# Side-chain swaps in a nanobody against a BetI-type repressor domain

The nanobody covers a largely helical surface on its target, a BetI-type transcriptional repressor C-terminal domain-containing protein from Streptomyces purpureus. Aliphatic and aromatic side chains lie there among glycines, alanines and several polar or charged residues.

Target sequence: MLEQPPPRAILRACLGGMLPLDDKSRIGHRVSAAYFARAVHDEELRTEAREGIPKLAAFFANLLRQAQDRGEIAADRDPDTEAMLLISLADGLTAYTLLDVQTPERAEELLDQHLGRLFTPADDSPERP

Starting nanobody: QVQLVESGGGLVQAGGSLRLSCAASRRDYSIFYMAWFRQAPGKEREFVAKINVFSGRPTYGDSVKGRFTISRDNAEYLVYLQMDSLKPEDTAVYYCAASLFYFGFYGPEFFDYWGQGTQVTVSS

This is the structural model for those sequences.
């Protein structure tokens, strides 16, 4: 029987690919950011985002549901909400990395810190101060 | 580090069919789309089809819609292009490509990995 990676590992690989972590991906992300800015003002360009982003969110939500079913995420988390928040986080991390507000290494740290908080089992989670 | 290798090209008569395959050297969960592009002599590289590697949803260029089918075999890390009702204007070098961008854009500048290409020739 072949082993599958855990839902968290798959999710981390996907989110990491969304960040501009090396010189090649940085160039591509700059082009993508320019199209994003244009799409805000152009309905035809906006169509790709309206079709693509919900599909990615659904894929992430499915991974989060699997993790929740395995007891890795608290049962009161909403996978659909958390999926959209993760995409939003990755977009924000990308923007501030492209603007040199933060390093690629710091963007990875922030992503991993957030995933660590999200992947906290139910009822044993420490209370936040 | 992902290497893409195309196969299945060749000579076929108009109206015939071919199936192209693209093998990835390893699983890379950072890849969001796999695609086929083609380039005829003296022309720019043209988008043919793409597939979302997570949902399996395909998208096709207008000139091939209804005749070509893109599909994926997750267990083998393979992407296929089934080409039916081939025309002489389908003659081109066909390239497999992979994208790390989750937006699903179809311009060649959004694809990070490329295969070497495989020749498809459709005789009249």

Residues are numbered sequentially along each chain, without an antibody numbering scheme. All structures and binding effects described here are computed, and however plausible, none has been measured. Each mutant is made from the working design, the best nanobody so far, and compared with it.

## Y29A, S55N and F110Y

Each of the nanobody's binding loops receives a swap. Y29 in CDR1 rests against target P5 and I10, S55 in CDR2 grazes target K55, and F110 in CDR3 meets target V31. The mutant is predicted to bind more weakly and is set aside. It cannot be placed reliably on the target, so contacts offer no explanation.

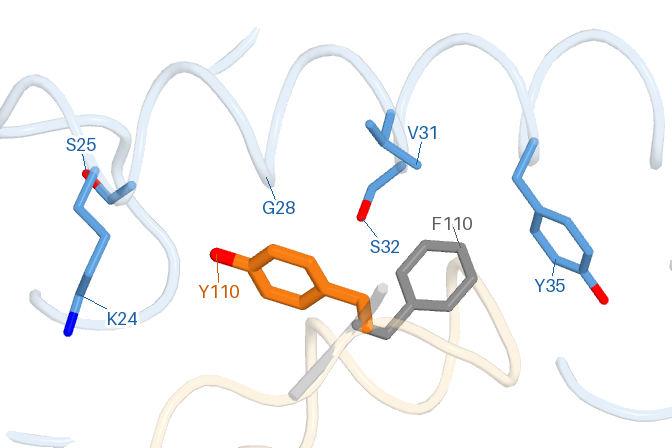
F110Y near target G28, V31, S32 and Y35, with the old side chain gray, the new one orange and target residues blue. These views use one predicted model apiece and draw its polar contacts as dashes; the discussion ignores those that don't recur across predictions.

## Y102D

In CDR3, Y102 lies against target M18, I53 and L56 and hydrogen-bonds to target D91. Aspartate is predicted to be harmful, and tyrosine stays. No dependable pose emerges, but a short, charged side chain probably suits these hydrophobic and acidic neighbors poorly.

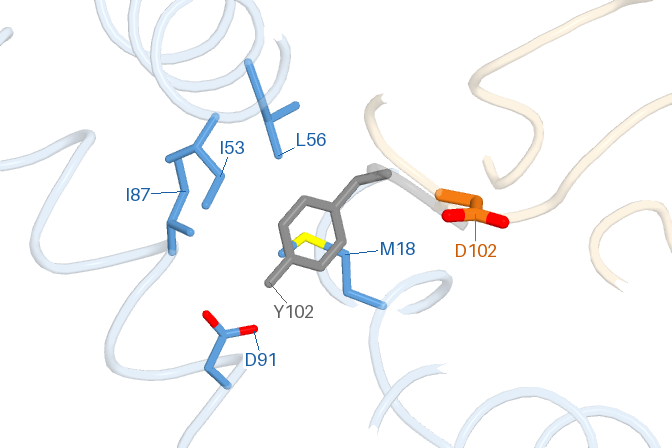
Y102D laid onto the earlier pose, beside target M18, I53, L56, I87 and D91.

## F32W

F32 in CDR1 contacts target C14, M18 and L56. The swap is predicted to be harmless but brings no clear gain, so it is not kept. Tryptophan retains target M18 and L56, suggesting that either ring can cover this hydrophobic patch.

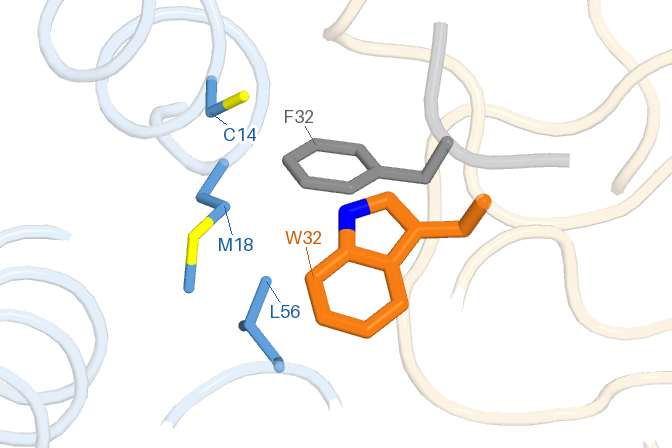
F32W beside target C14, M18 and L56.

## S30I, F101R and F105G

S30 in CDR1 skims target A13 and G17. In CDR3, F101 meets target G28 and H29, and F105 meets target S32 and Y35. This mutant is a far better predicted binder and becomes the working design.

The nanobody shifts, and I30 contacts target C14. R101 preserves the old ring's contacts while hydrogen-bonding to target S32 and the G28 backbone. G105 only brushes target Y35, and the nanobody's F103 backbone gains a hydrogen bond to target S32. Removing a ring may let CDR3 settle into these bonds, although no single swap can be credited.

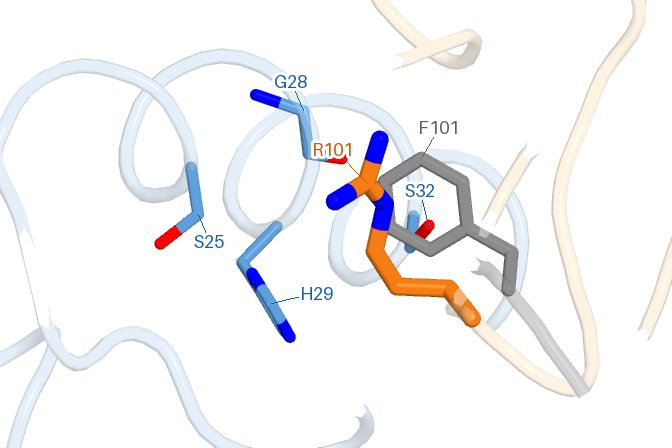
F101R beside target S25, G28, H29 and S32.

## Y33A

Y33 in CDR1 hydrogen-bonds to target E48. Alanine is predicted to improve binding and is carried forward. It has no lasting target contact, but nanobody Y29 regains a contact with target I10 that was lost in the shift. Perhaps the smaller residue lets CDR1 sit better, outweighing the hydrogen bond.

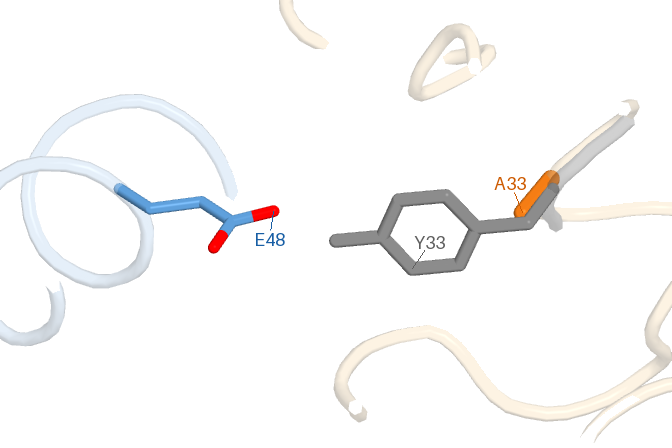
Y33A beside target E48.

## Y102W

Nanobody Y102 now touches target M18, I53, L56, I87 and D91, still hydrogen-bonding to the last. Tryptophan is predicted to impair binding and is dropped. It contacts target A49, I53 and L56 without that bond, so tyrosine's shape and hydroxyl both plausibly matter.

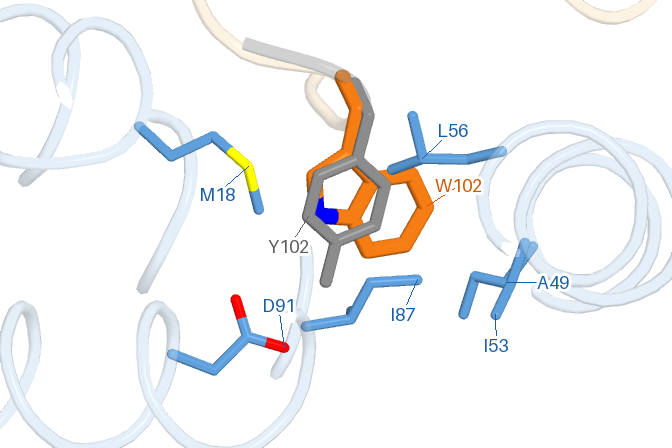
Y102W among target M18, A49, I53, L56, I87 and D91.

## G105W

G105 in CDR3 makes only glancing contact with target Y35. The mutant is a poorer predicted binder, so glycine remains. Tryptophan reaches target Y35 and R38, but nanobody Y102 loses target I87 and nanobody F103 loses target E48. Bulk here seems to gain local contact at the expense of the neighboring loop residues.

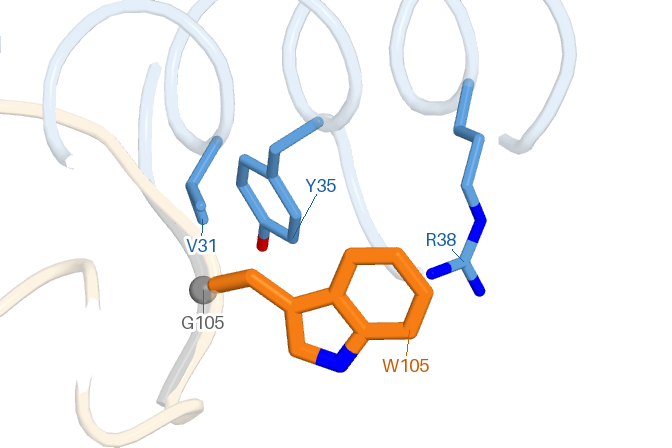
G105W beside target V31, Y35 and R38.

## K50P, L100I and G105L

K50 in CDR2 forms a salt bridge with target E48, while in CDR3, L100 covers target G17 and G105 grazes target Y35. The combination is predicted to be very harmful and is discarded. With no trustworthy pose the cause is uncertain, though proline could distort the backbone and leucine could crowd CDR3.

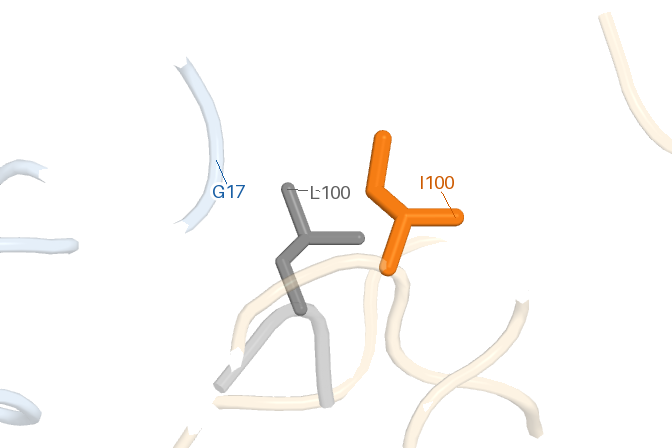
L100I beside target G17.

## D28G, F54W, Y106D and G107E

F54 in CDR2 rests on target K55, L56 and F59, whereas D28 in CDR1 and Y106 and G107 in CDR3 have no stable target partners. The mutant is predicted to bind more tightly, and all four swaps enter the working design.

W54 extends to target G52 as well. E107 lies along target V31 and Y35, hydrogen-bonding to the latter, while D106 skims that tyrosine and G28 stays free. Target E48 trades its salt bridge with nanobody K50 for hydrogen bonds with nanobody S55 and Y102. The broader ring and new polar bonds are plausible contributors, but their effects cannot be separated.

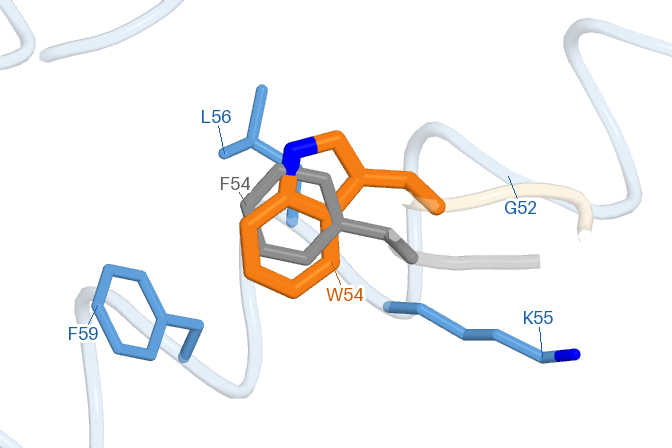
F54W beside target G52, K55, L56 and F59.

## Y29S, F32Y, G105Q and E107F

In CDR1, Y29 contacts target P5 and I10, and F32 contacts target M18 and L56. In CDR3, G105 brushes target Y35, and E107 engages target V31 and Y35. These swaps are predicted to impair binding greatly, and none is kept.

S29 disengages, Y32 retains only target L56, and F107 scarcely reaches target V31. Although Q105 meets target V31 and Y35, that apparently cannot offset the lost packing and hydrogen bonds.

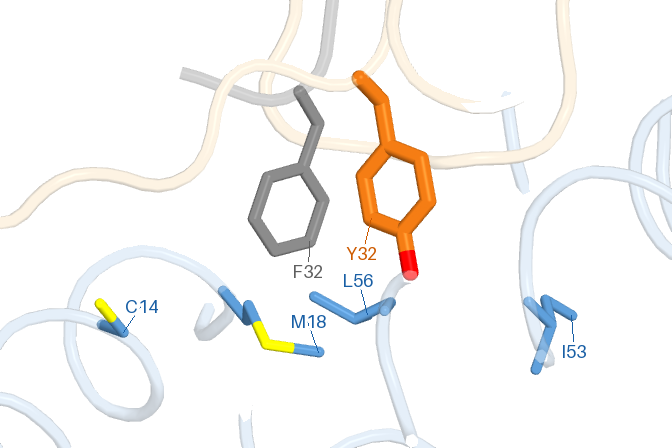
F32Y beside target C14, M18, I53 and L56.

## Y29M, F32M, R57N and F103L

Nanobody Y29 and F32 hold the same hydrophobic patches. R57 in CDR2 touches target E48 and forms a salt bridge with target E51, while F103 in CDR3 sits among target S32, Y35, F36 and A49. Predicted binding is weaker, and the working design stands.

M29 loses target I10, and M32 exchanges target M18 for C14. N57 replaces the salt bridge with a hydrogen bond, while L103 keeps most of the ring's contacts. Several modest losses may add up.

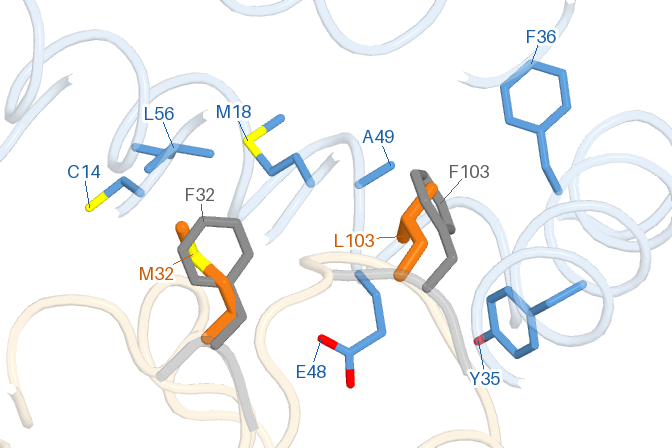
F103L and F32M among target C14, M18, Y35, F36, A49 and L56.

## Y29D, G104A and F110L

Nanobody Y29 covers target P5 and I10, while in CDR3, G104 skims target Y35 and F110 leans on target V31. The result is a much poorer predicted binder and is set aside. L110 spreads over target V31, S32 and Y35, but A104 has no steady partner and D29 only grazes target G17. Replacing a ring with a charge beside nonpolar residues may be part of the cost.

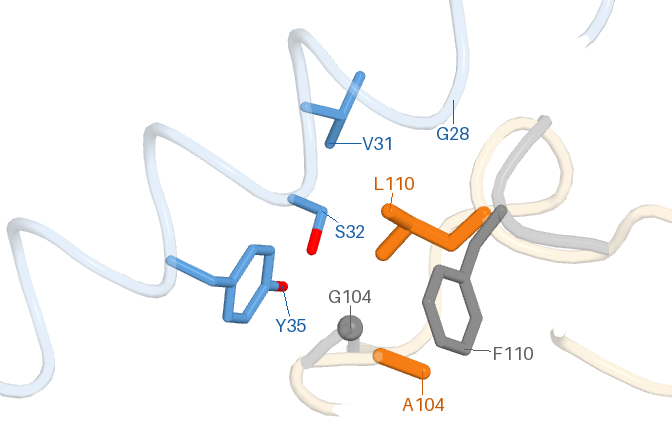
F110L and G104A near target G28, V31, S32 and Y35.

## R57Y, R101N, F103W and G104Y

Nanobody R57 pairs with target E51, and R101 lies along target G28, H29 and S32. Nearby in CDR3, F103 nestles by target Y35 and F36, and G104 lightly touches target Y35. The mutant is predicted to bind much more weakly and is dropped.

Y57 and N101 hydrogen-bond to target E51 and H29 respectively, W103 adds target I53, and Y104 makes only faint contacts. The pose moves and nanobody Y29 loses its patch, possibly because the enlarged CDR3 no longer fits as before.

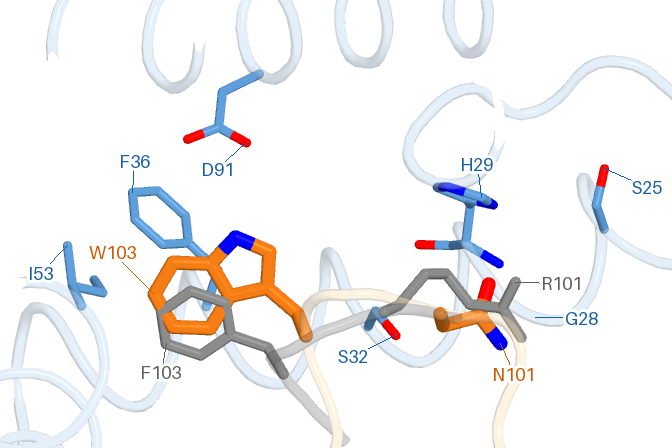
F103W and R101N among target G28, H29, S32, F36 and I53.

## F32Y, L100M, F110L and D112E

Nanobody F32 meets target M18 and L56. In CDR3, L100 and F110 contact target G17 and V31 respectively, and D112 brushes target S25. Together the swaps are predicted to be harmful and are not retained.

Y32 and M100 keep their partners, L110 moves to target S32, and E112 makes a backbone hydrogen bond with target K24. Losses elsewhere, including nanobody S55's bond to target E48, may matter, but the contacts give no clear cause.

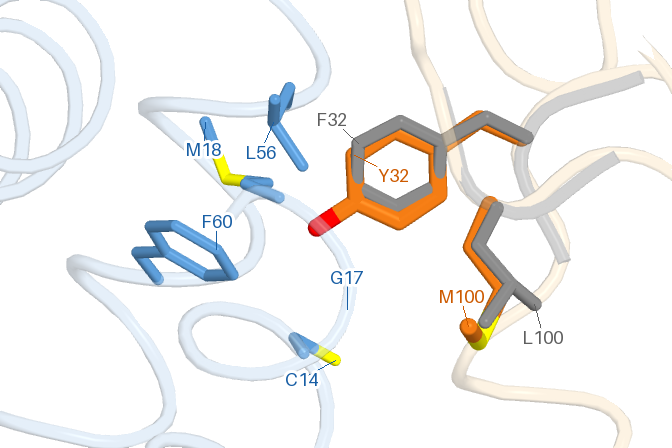
F32Y and L100M near target C14, G17, M18 and L56.

## F110S

F110 in CDR3 rests against target V31. Serine is predicted to impair binding, so phenylalanine stays. S110 hardly reaches the valine, and nanobody Y29 leaves target P5 and I10 for G17. The ring may therefore help orient the whole nanobody.

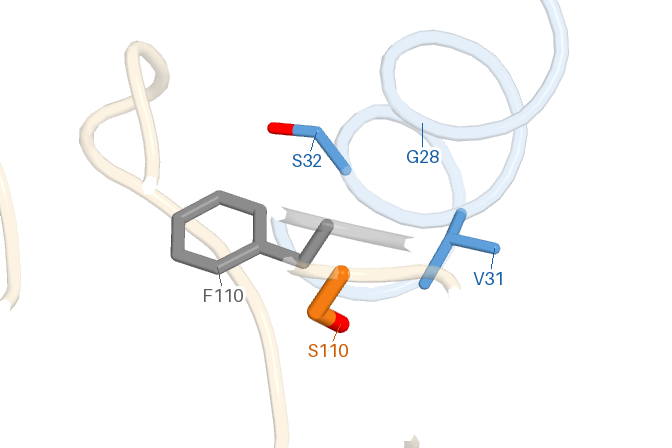
F110S beside target G28, V31 and S32.

## F32N, Y102S, G105Y and F110M

Nanobody Y102 now contacts target A49, G52 and I53 and hydrogen-bonds to the target's E48 backbone. Nanobody F32 covers target M18 and L56, G105 skims target Y35, and F110 meets target V31. Predicted binding is far weaker, and the mutant is discarded.

In the altered pose, S102 just reaches target M18, and the other new residues make no lasting contact. Removing several interface rings at once probably strips away too much hydrophobic packing.

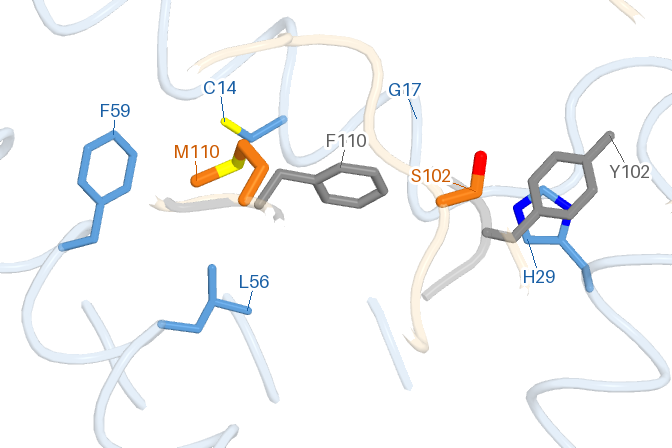
Y102S and F110M, with the old nanobody laid onto the new pose, shown with target C14, G17, H29, L56 and F59.

## The resulting nanobody and its interface

The best design carries D28G, S30I, Y33A, F54W, F101R, F105G, Y106D and G107E. It is a far better predicted binder than the starting nanobody, and its interface is modelled with confidence.

Final sequence: QVQLVESGGGLVQAGGSLRLSCAASRRGYIIFAMAWFRQAPGKEREFVAKINVWSGRPTYGDSVKGRFTISRDNAEYLVYLQMDSLKPEDTAVYYCAASLRYFGGDEPEFFDYWGQGTQVTVSS

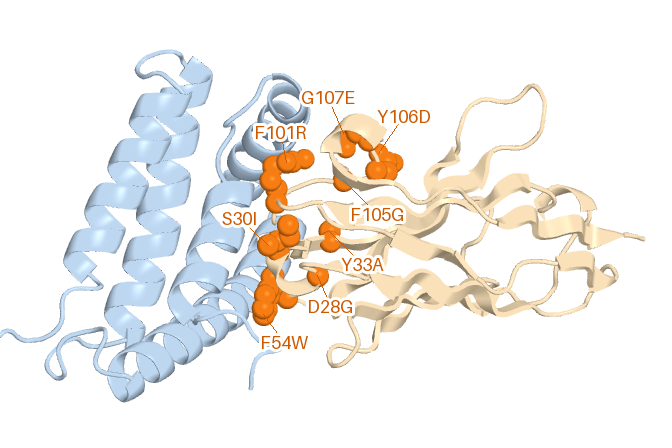
The whole final complex, with the target pale blue, the nanobody pale orange and side chains that differ from the start as orange spheres.

The predictions favor broad hydrophobic coverage. In CDR1, Y29 covers target P5 and I10, I30 covers target A13 and C14, and phenylalanine or tryptophan at 32 covers target M18 and L56. CDR2 lays W54 across target G52, K55, L56 and F59. CDR3 places Y102 by target I53, F103 by target Y35 and F36, and F110 on target V31.

They also favor polar partners around this packing: nanobody S55 and R57 for target E48 and E51, R101 for the target's G28 backbone, and E107 for target Y35. These preferences, like those at nanobody positions 29, 30, 54 and 103, rest on combined swaps and are less certain.

Single swaps give the clearest guidance. On the nanobody, the predictions favor a small residue at 33, tyrosine at 102, glycine at 105 and phenylalanine at 110. They argue against an acid or a larger ring at 102, a bulky ring at 105 and a small polar residue at 110.